Side-chain requirements for a nanobody against a Pseudovibrio DUF2513 protein

The site on this DUF2513 domain-containing protein, from an unclassified Pseudovibrio, mixes nonpolar and charged groups at close range. Leucines, an isoleucine and a phenylalanine lie among several carboxylates and a lysine, so a binder must cover hydrocarbon surface without stranding charges away from water or a partner. All structures and binding effects described here are computed predictions, not measurements.

The target sequence, possibly one domain of the protein: MQKLANKRDMDLVRDLLLKIESGEKVFEITSDEESAILGCDPIGMSQEEAHKLEYHLRLLDDAGLIVGLSIAGGGHVYIERISWAGHDFLDSVRDEEIWKKTKEGATKIGGFTVEMLTGIAKAFLKIKAKELLGVEL

The starting nanobody: QVQLQESGGGLVQAGGSLRLSCAASGTTFGLLDMGWYRQAPGKERELVAGITFYGEKDYADSVKSRFTISRDNAKNTVYLQMNSLKPEDTAVYYCAAKWTSGGEYDYWGQGTQVTVSS

The two are predicted to dock like this:
Amino acid sequence: MQKLANKRDMDLVRDLLLKIESGEKVFEITSDEESAILGCDPIGMSQEEAHKLEYHLRLLDDAGLIVGLSIAGGGHVYIERISWAGHDFLDSVRDEEIWKKTKEGATKIGGFTVEMLTGIAKAFLKIKAKELLGVEL
Amino acid sequence: QVQLQESGGGLVQAGGSLRLSCAASGTTFGLLDMGWYRQAPGKERELVAGITFYGEKDYADSVKSRFTISRDNAKNTVYLQMNSLKPEDTAVYYCAAKWTSGGEYDYWGQGTQVTVSS
């Protein structure tokens, strides 16, 4: 059983970028166990969930979607900004309907890269633009 | 889309307690800032309590010390514990969510009625 398997969660990738875009440069990613040691109220954050969040932030940095990731003691995360590539990806997948279709398409192909997800999302955006506006992009 | 569903409202006598719940779906709940608003008949909707995605809380002065906001990310749920209820707390209570710090709330529930009798 791979309960702690470090598998990419596409929804989390997108949602983290949305959160960072909102202006949140500092994250506190502390499990309830660690929070109890520090005297903080629990919020339902398991060690597994805290690990998953940190892992995905590191993946975003590795993939060049964010710039200036720094993780300090106490689960304190700092991010300078979203990169150009990160903005391009996020703008492609921001729409919930496009994101759903992008995930379905990527699943049928059997694999994911940022480039592939972006390409699939842009294809659906062109279809949506034609349907709504009468414009071919 | 984020969907929010409130529960736990009802009729209660002054001095009593109620606990409101709001279940969220359709997104990564642990990244959302959450809040409770209320609107009494003929009044504007007002913020009651907020909690950031990392657990920092704030309250309207009128409910400070009587109400407690909390969240359980494992259950995708935010709570409002309301103690020492007063007739002026009578309102429809709305759950709300946002991505943007300092911004307006983007997602809203349909509301749950709380009625406090004297």

Numbering is sequential along each chain and follows no antibody scheme. Initially, the binder's CDR1 lies against the target helix bearing L12, D15, L16 and K19, and CDR3 meets that helix and the loop after it. CDR2 reaches target strand residues F27 and E28, while the framework contacts the target loop at I43 and G44. Each mutant is compared with its parent, the best design so far.

The CDR1 mutation L31R is predicted to be strongly deleterious. In the parent, L31 rests against target D15 and L16, and its backbone hydrogen bonds to target K19. The mutant yields no reliable complex, possibly because a long, charged side chain is hard to bury beside the target's leucines.

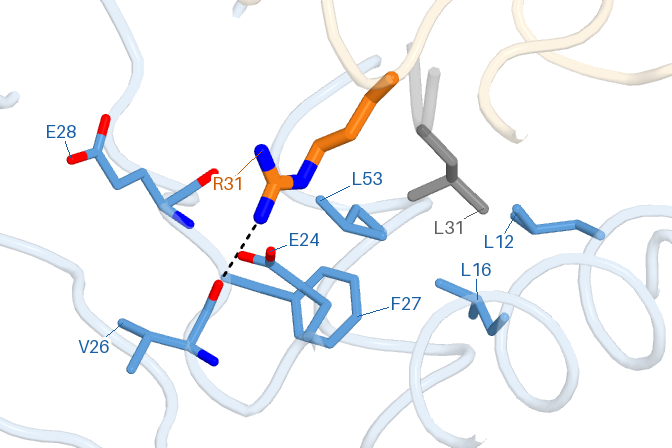
L31R is shown near target L12, L16 and L53, with the old side chain gray, the new one orange and target residues blue. Throughout, dashed lines are the polar contacts of just the one model drawn; the text counts only contacts that most of the models share.

S101N, in CDR3, is predicted to improve binding. The serine's hydrogen bond to target E24 gives way to a backbone-to-backbone bond with target S22 and a hydrogen bond to the backbone of target G23, against which the asparagine also rests. The amide appears well suited to the exposed main chain where the helix ends. This mutant becomes the parent.

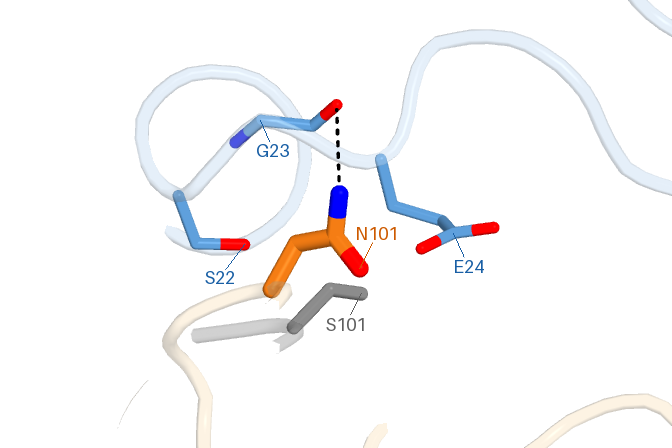
S101N is shown with target S22, G23 and E24.

At the neighbouring position, T100S is predicted to impair binding severely. Binder T100 only grazes target S22, yet removing its methyl group leaves no dependable binding arrangement. That slight contact does not explain so large an effect, and the parent is kept.

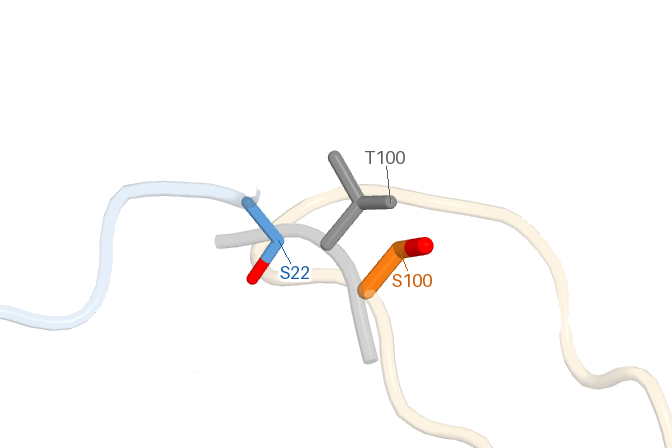
T100S is shown beside target S22.

A strongly deleterious effect is predicted for F53E in CDR2. The parent's ring lies against target K19, E24 and F27, whereas the mutant cannot be placed with confidence. Glutamate probably sacrifices nonpolar contact with the lysine chain and the target ring while bringing a negative charge toward E24.

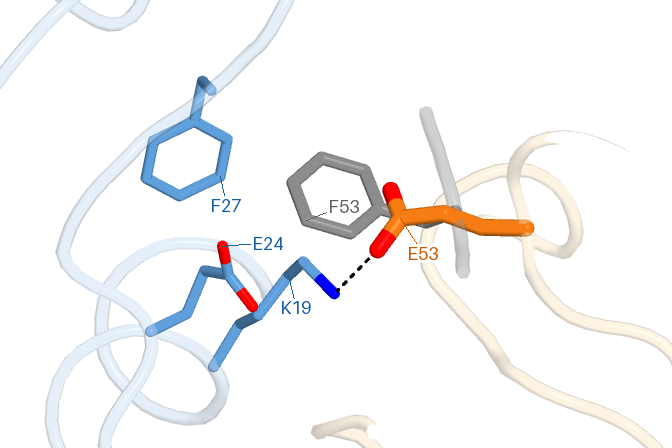
F53E is shown with target K19, E24 and F27.

The CDR2 double mutation Y54R with G55P is predicted to be deleterious. Binder position 54 trades contact with target F27 for a salt bridge to target E24, and proline sits more fully against target I43 than glycine does. Elsewhere, binder D33 is no longer close to the like charge of E24, but binder K57 loses its salt bridge to target D41 and binder R71 loses contact with I43. The losses may outweigh the gains, although neither mutation can be blamed alone. Neither is retained.

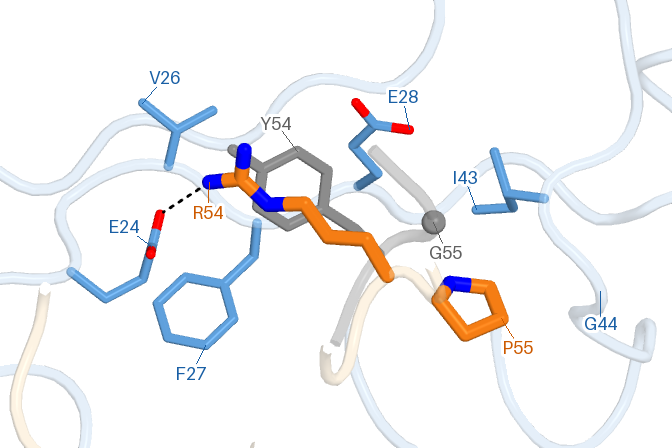
Y54R and G55P are shown with target E24, F27, E28 and I43.

G55F is predicted to impair binding greatly. The glycine only brushes target I43, and with phenylalanine no credible complex emerges. There may be too little room for a ring, or the CDR2 turn may depend on glycine's backbone freedom.

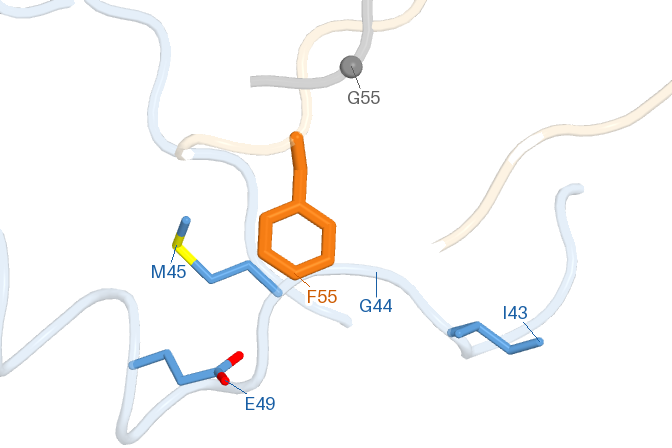
G55F is shown with target I43, G44 and M45.

In CDR1, L31Y is predicted to be highly deleterious. Leucine's contacts with target D15, L16 and K19 give way to an uncertain placement of the whole binder. As with arginine, the side chain may be too large and polar for this part of the helix.

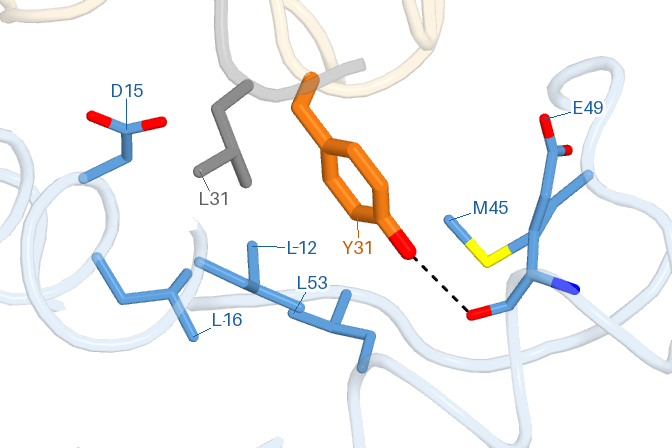
L31Y is shown with target L12, D15, L16 and L53.

The CDR2 mutation Y54S is predicted to be beneficial. The tyrosine leans on target F27, whereas the serine contacts target E28. A small polar residue may fit more easily along the strand, though the contact change alone does not establish why. S54 is carried forward.

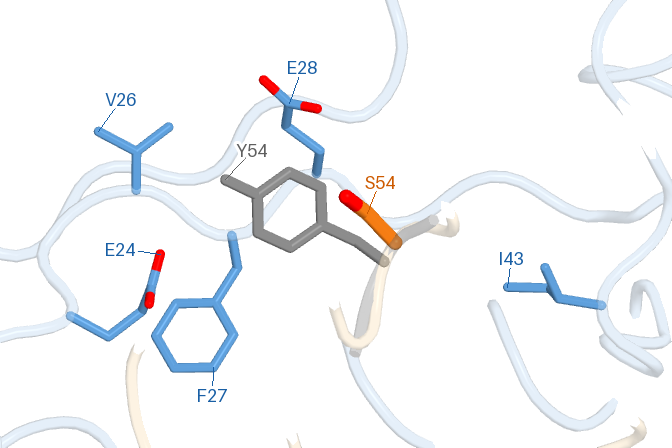
Y54S is shown with target E24, F27 and E28.

Together, T100S and G102S in CDR3 are predicted to improve binding. In the current parent, T100 touches target S22 and hydrogen bonds to target E24. S100 touches both and instead hydrogen bonds to the side chain and backbone of S22, while S102 adds a glancing contact with target S22 and G23 where glycine has no steady one. Closer polar pairing with the helix end plausibly helps. Because T100S alone is predicted to be strongly deleterious in the earlier parent, its effect seems to depend on binder S102, S54 or both. Both mutations enter the parent.

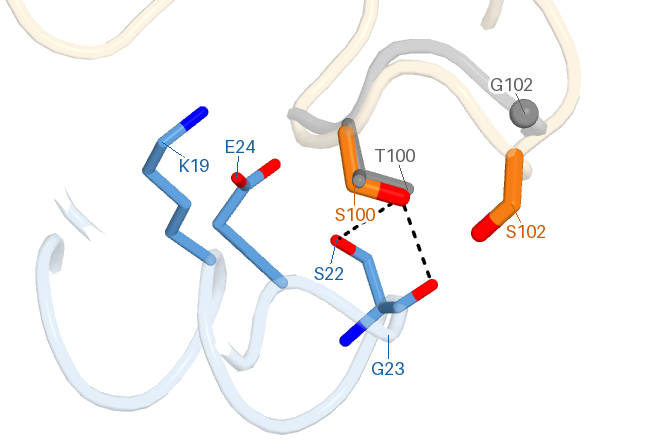
T100S and G102S are shown with target S22, G23 and E24.

For W99N, also in CDR3, the prediction is impaired binding. Tryptophan covers target D15, L18 and K19, while asparagine keeps only the backbone hydrogen bond to K19. Binder L31 and S100 also lose packing against target K19 and S22, respectively. New backbone hydrogen bonds, from binder A74 to target G44 and binder N101 to target S22, apparently cannot replace the broad indole surface, and W99 stays.

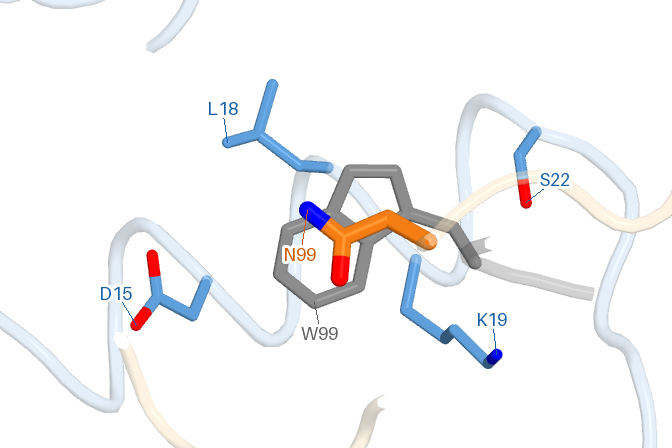
W99N is shown with target D15, L18, K19 and S22.

L31I is predicted to benefit binding. Isoleucine preserves the parent's contacts with target D15, L16 and K19, including the backbone hydrogen bond, and also reaches target L12 and L53. The two side chains are isomers, so the gain probably comes from shape, with branching nearer the backbone fitting the target's leucine cluster better. The mutant becomes the new parent.

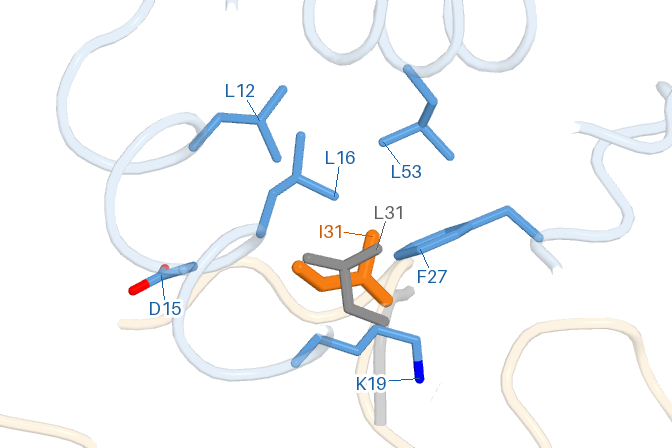
L31I is shown with target L12, D15, L16, K19 and L53.

With S100R, binding is predicted to be severely impaired. The serine hydrogen bonds to target S22 and lies against target E24, but the arginine mutant has no trustworthy placement. Although E24 offers an opposite charge, the space at the helix end is probably too tight for arginine.

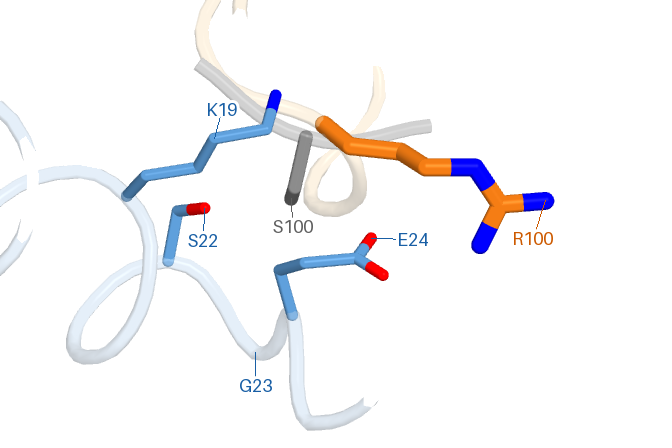
S100R is shown with target K19, S22, G23 and E24.

Combining F53K in CDR2 with W99E in CDR3 is predicted to be strongly deleterious. Both parental rings touch target K19, with F53 also meeting target F27 and W99 meeting target D15 and L18. No reliable complex remains when charges replace them. Their effects cannot be separated here, but the result agrees with the single mutants that remove either ring.

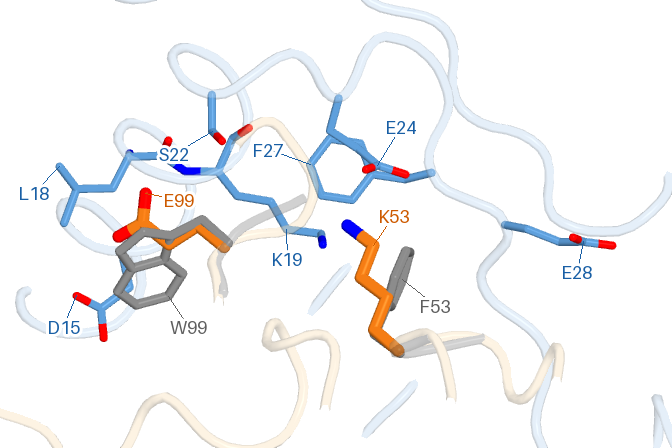
F53K and W99E are laid onto the parent's pose, with target D15, L18, K19 and F27.

The double reversion I31L with S100T is predicted to impair binding sharply. It replaces the isoleucine that reaches target L12 and L53 and the serine that bonds to target S22, and the complex becomes uncertain. This is notable because binder L31 and T100 coexist in earlier parents, one of which differs from this mutant only in having G102 instead of S102. Binder positions 100 and 102 therefore seem coupled, although the contacts do not show how. The parent is unchanged.

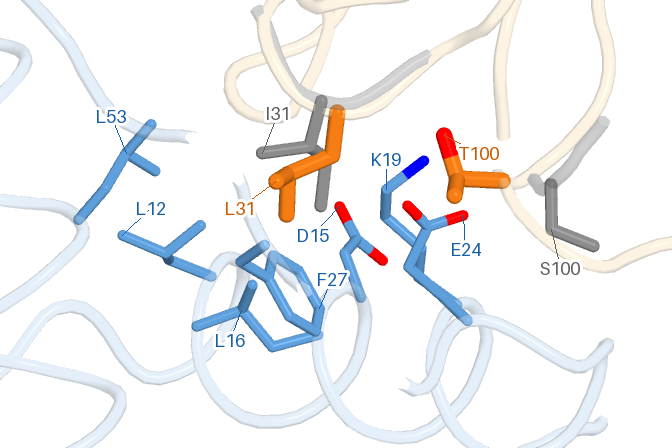
I31L and S100T are laid onto the parent's pose, with target L12, L16, E24 and L53.

F53I is predicted to be very deleterious. Phenylalanine lies against target K19 and F27, and the isoleucine mutant finds no well-defined position on the target. Hydrophobicity alone thus appears insufficient, and the ring's flat face or reach may be what matters.

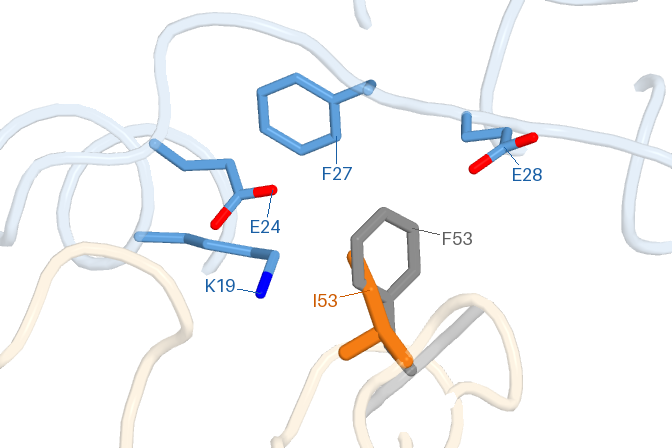
F53I is laid onto the parent's pose, with target K19, E24, F27 and E28.

The best design overall carries L31I, Y54S, T100S, S101N and G102S. It is predicted to bind far better than the starting nanobody, and its interface is modelled with confidence.

Its sequence: QVQLQESGGGLVQAGGSLRLSCAASGTTFGILDMGWYRQAPGKERELVAGITFSGEKDYADSVKSRFTISRDNAKNTVYLQMNSLKPEDTAVYYCAAKWSNSGEYDYWGQGTQVTVSS

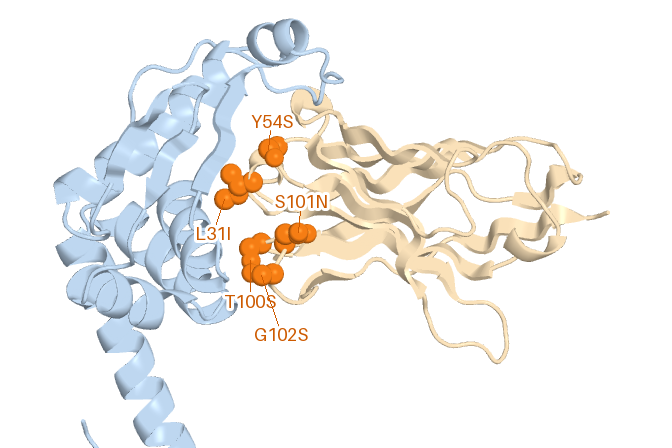
The whole final complex is shown with the target pale blue, the binder pale orange and the side chains that differ from the start as orange spheres.

For this target, the predictions favor a binder that surrounds target K19 with well-fitted nonpolar side chains: isoleucine at binder position 31 for the leucine cluster, phenylalanine at 53 against target F27, and tryptophan at 99 along the helix. Around this core they favor small polar residues, namely serine at 54 beside the strand, and S100, N101 and S102 at the helix end, with the two CDR3 serines kept together. The modelled interface also includes binder T28 hydrogen bonding to target D15, salt bridges from binder D33 and K57 to target K19 and D41, and framework R71 and N73 against target I43, though no mutant tests these positions.

The predictions disfavor large polar side chains at binder position 31, loss of the ring at 53 or 99, and bulk at 55 or 100. They give no support to adding positive charge merely because the site is acidic, since every mutant that introduces a charged residue, of either sign, is predicted to bind less well than its parent.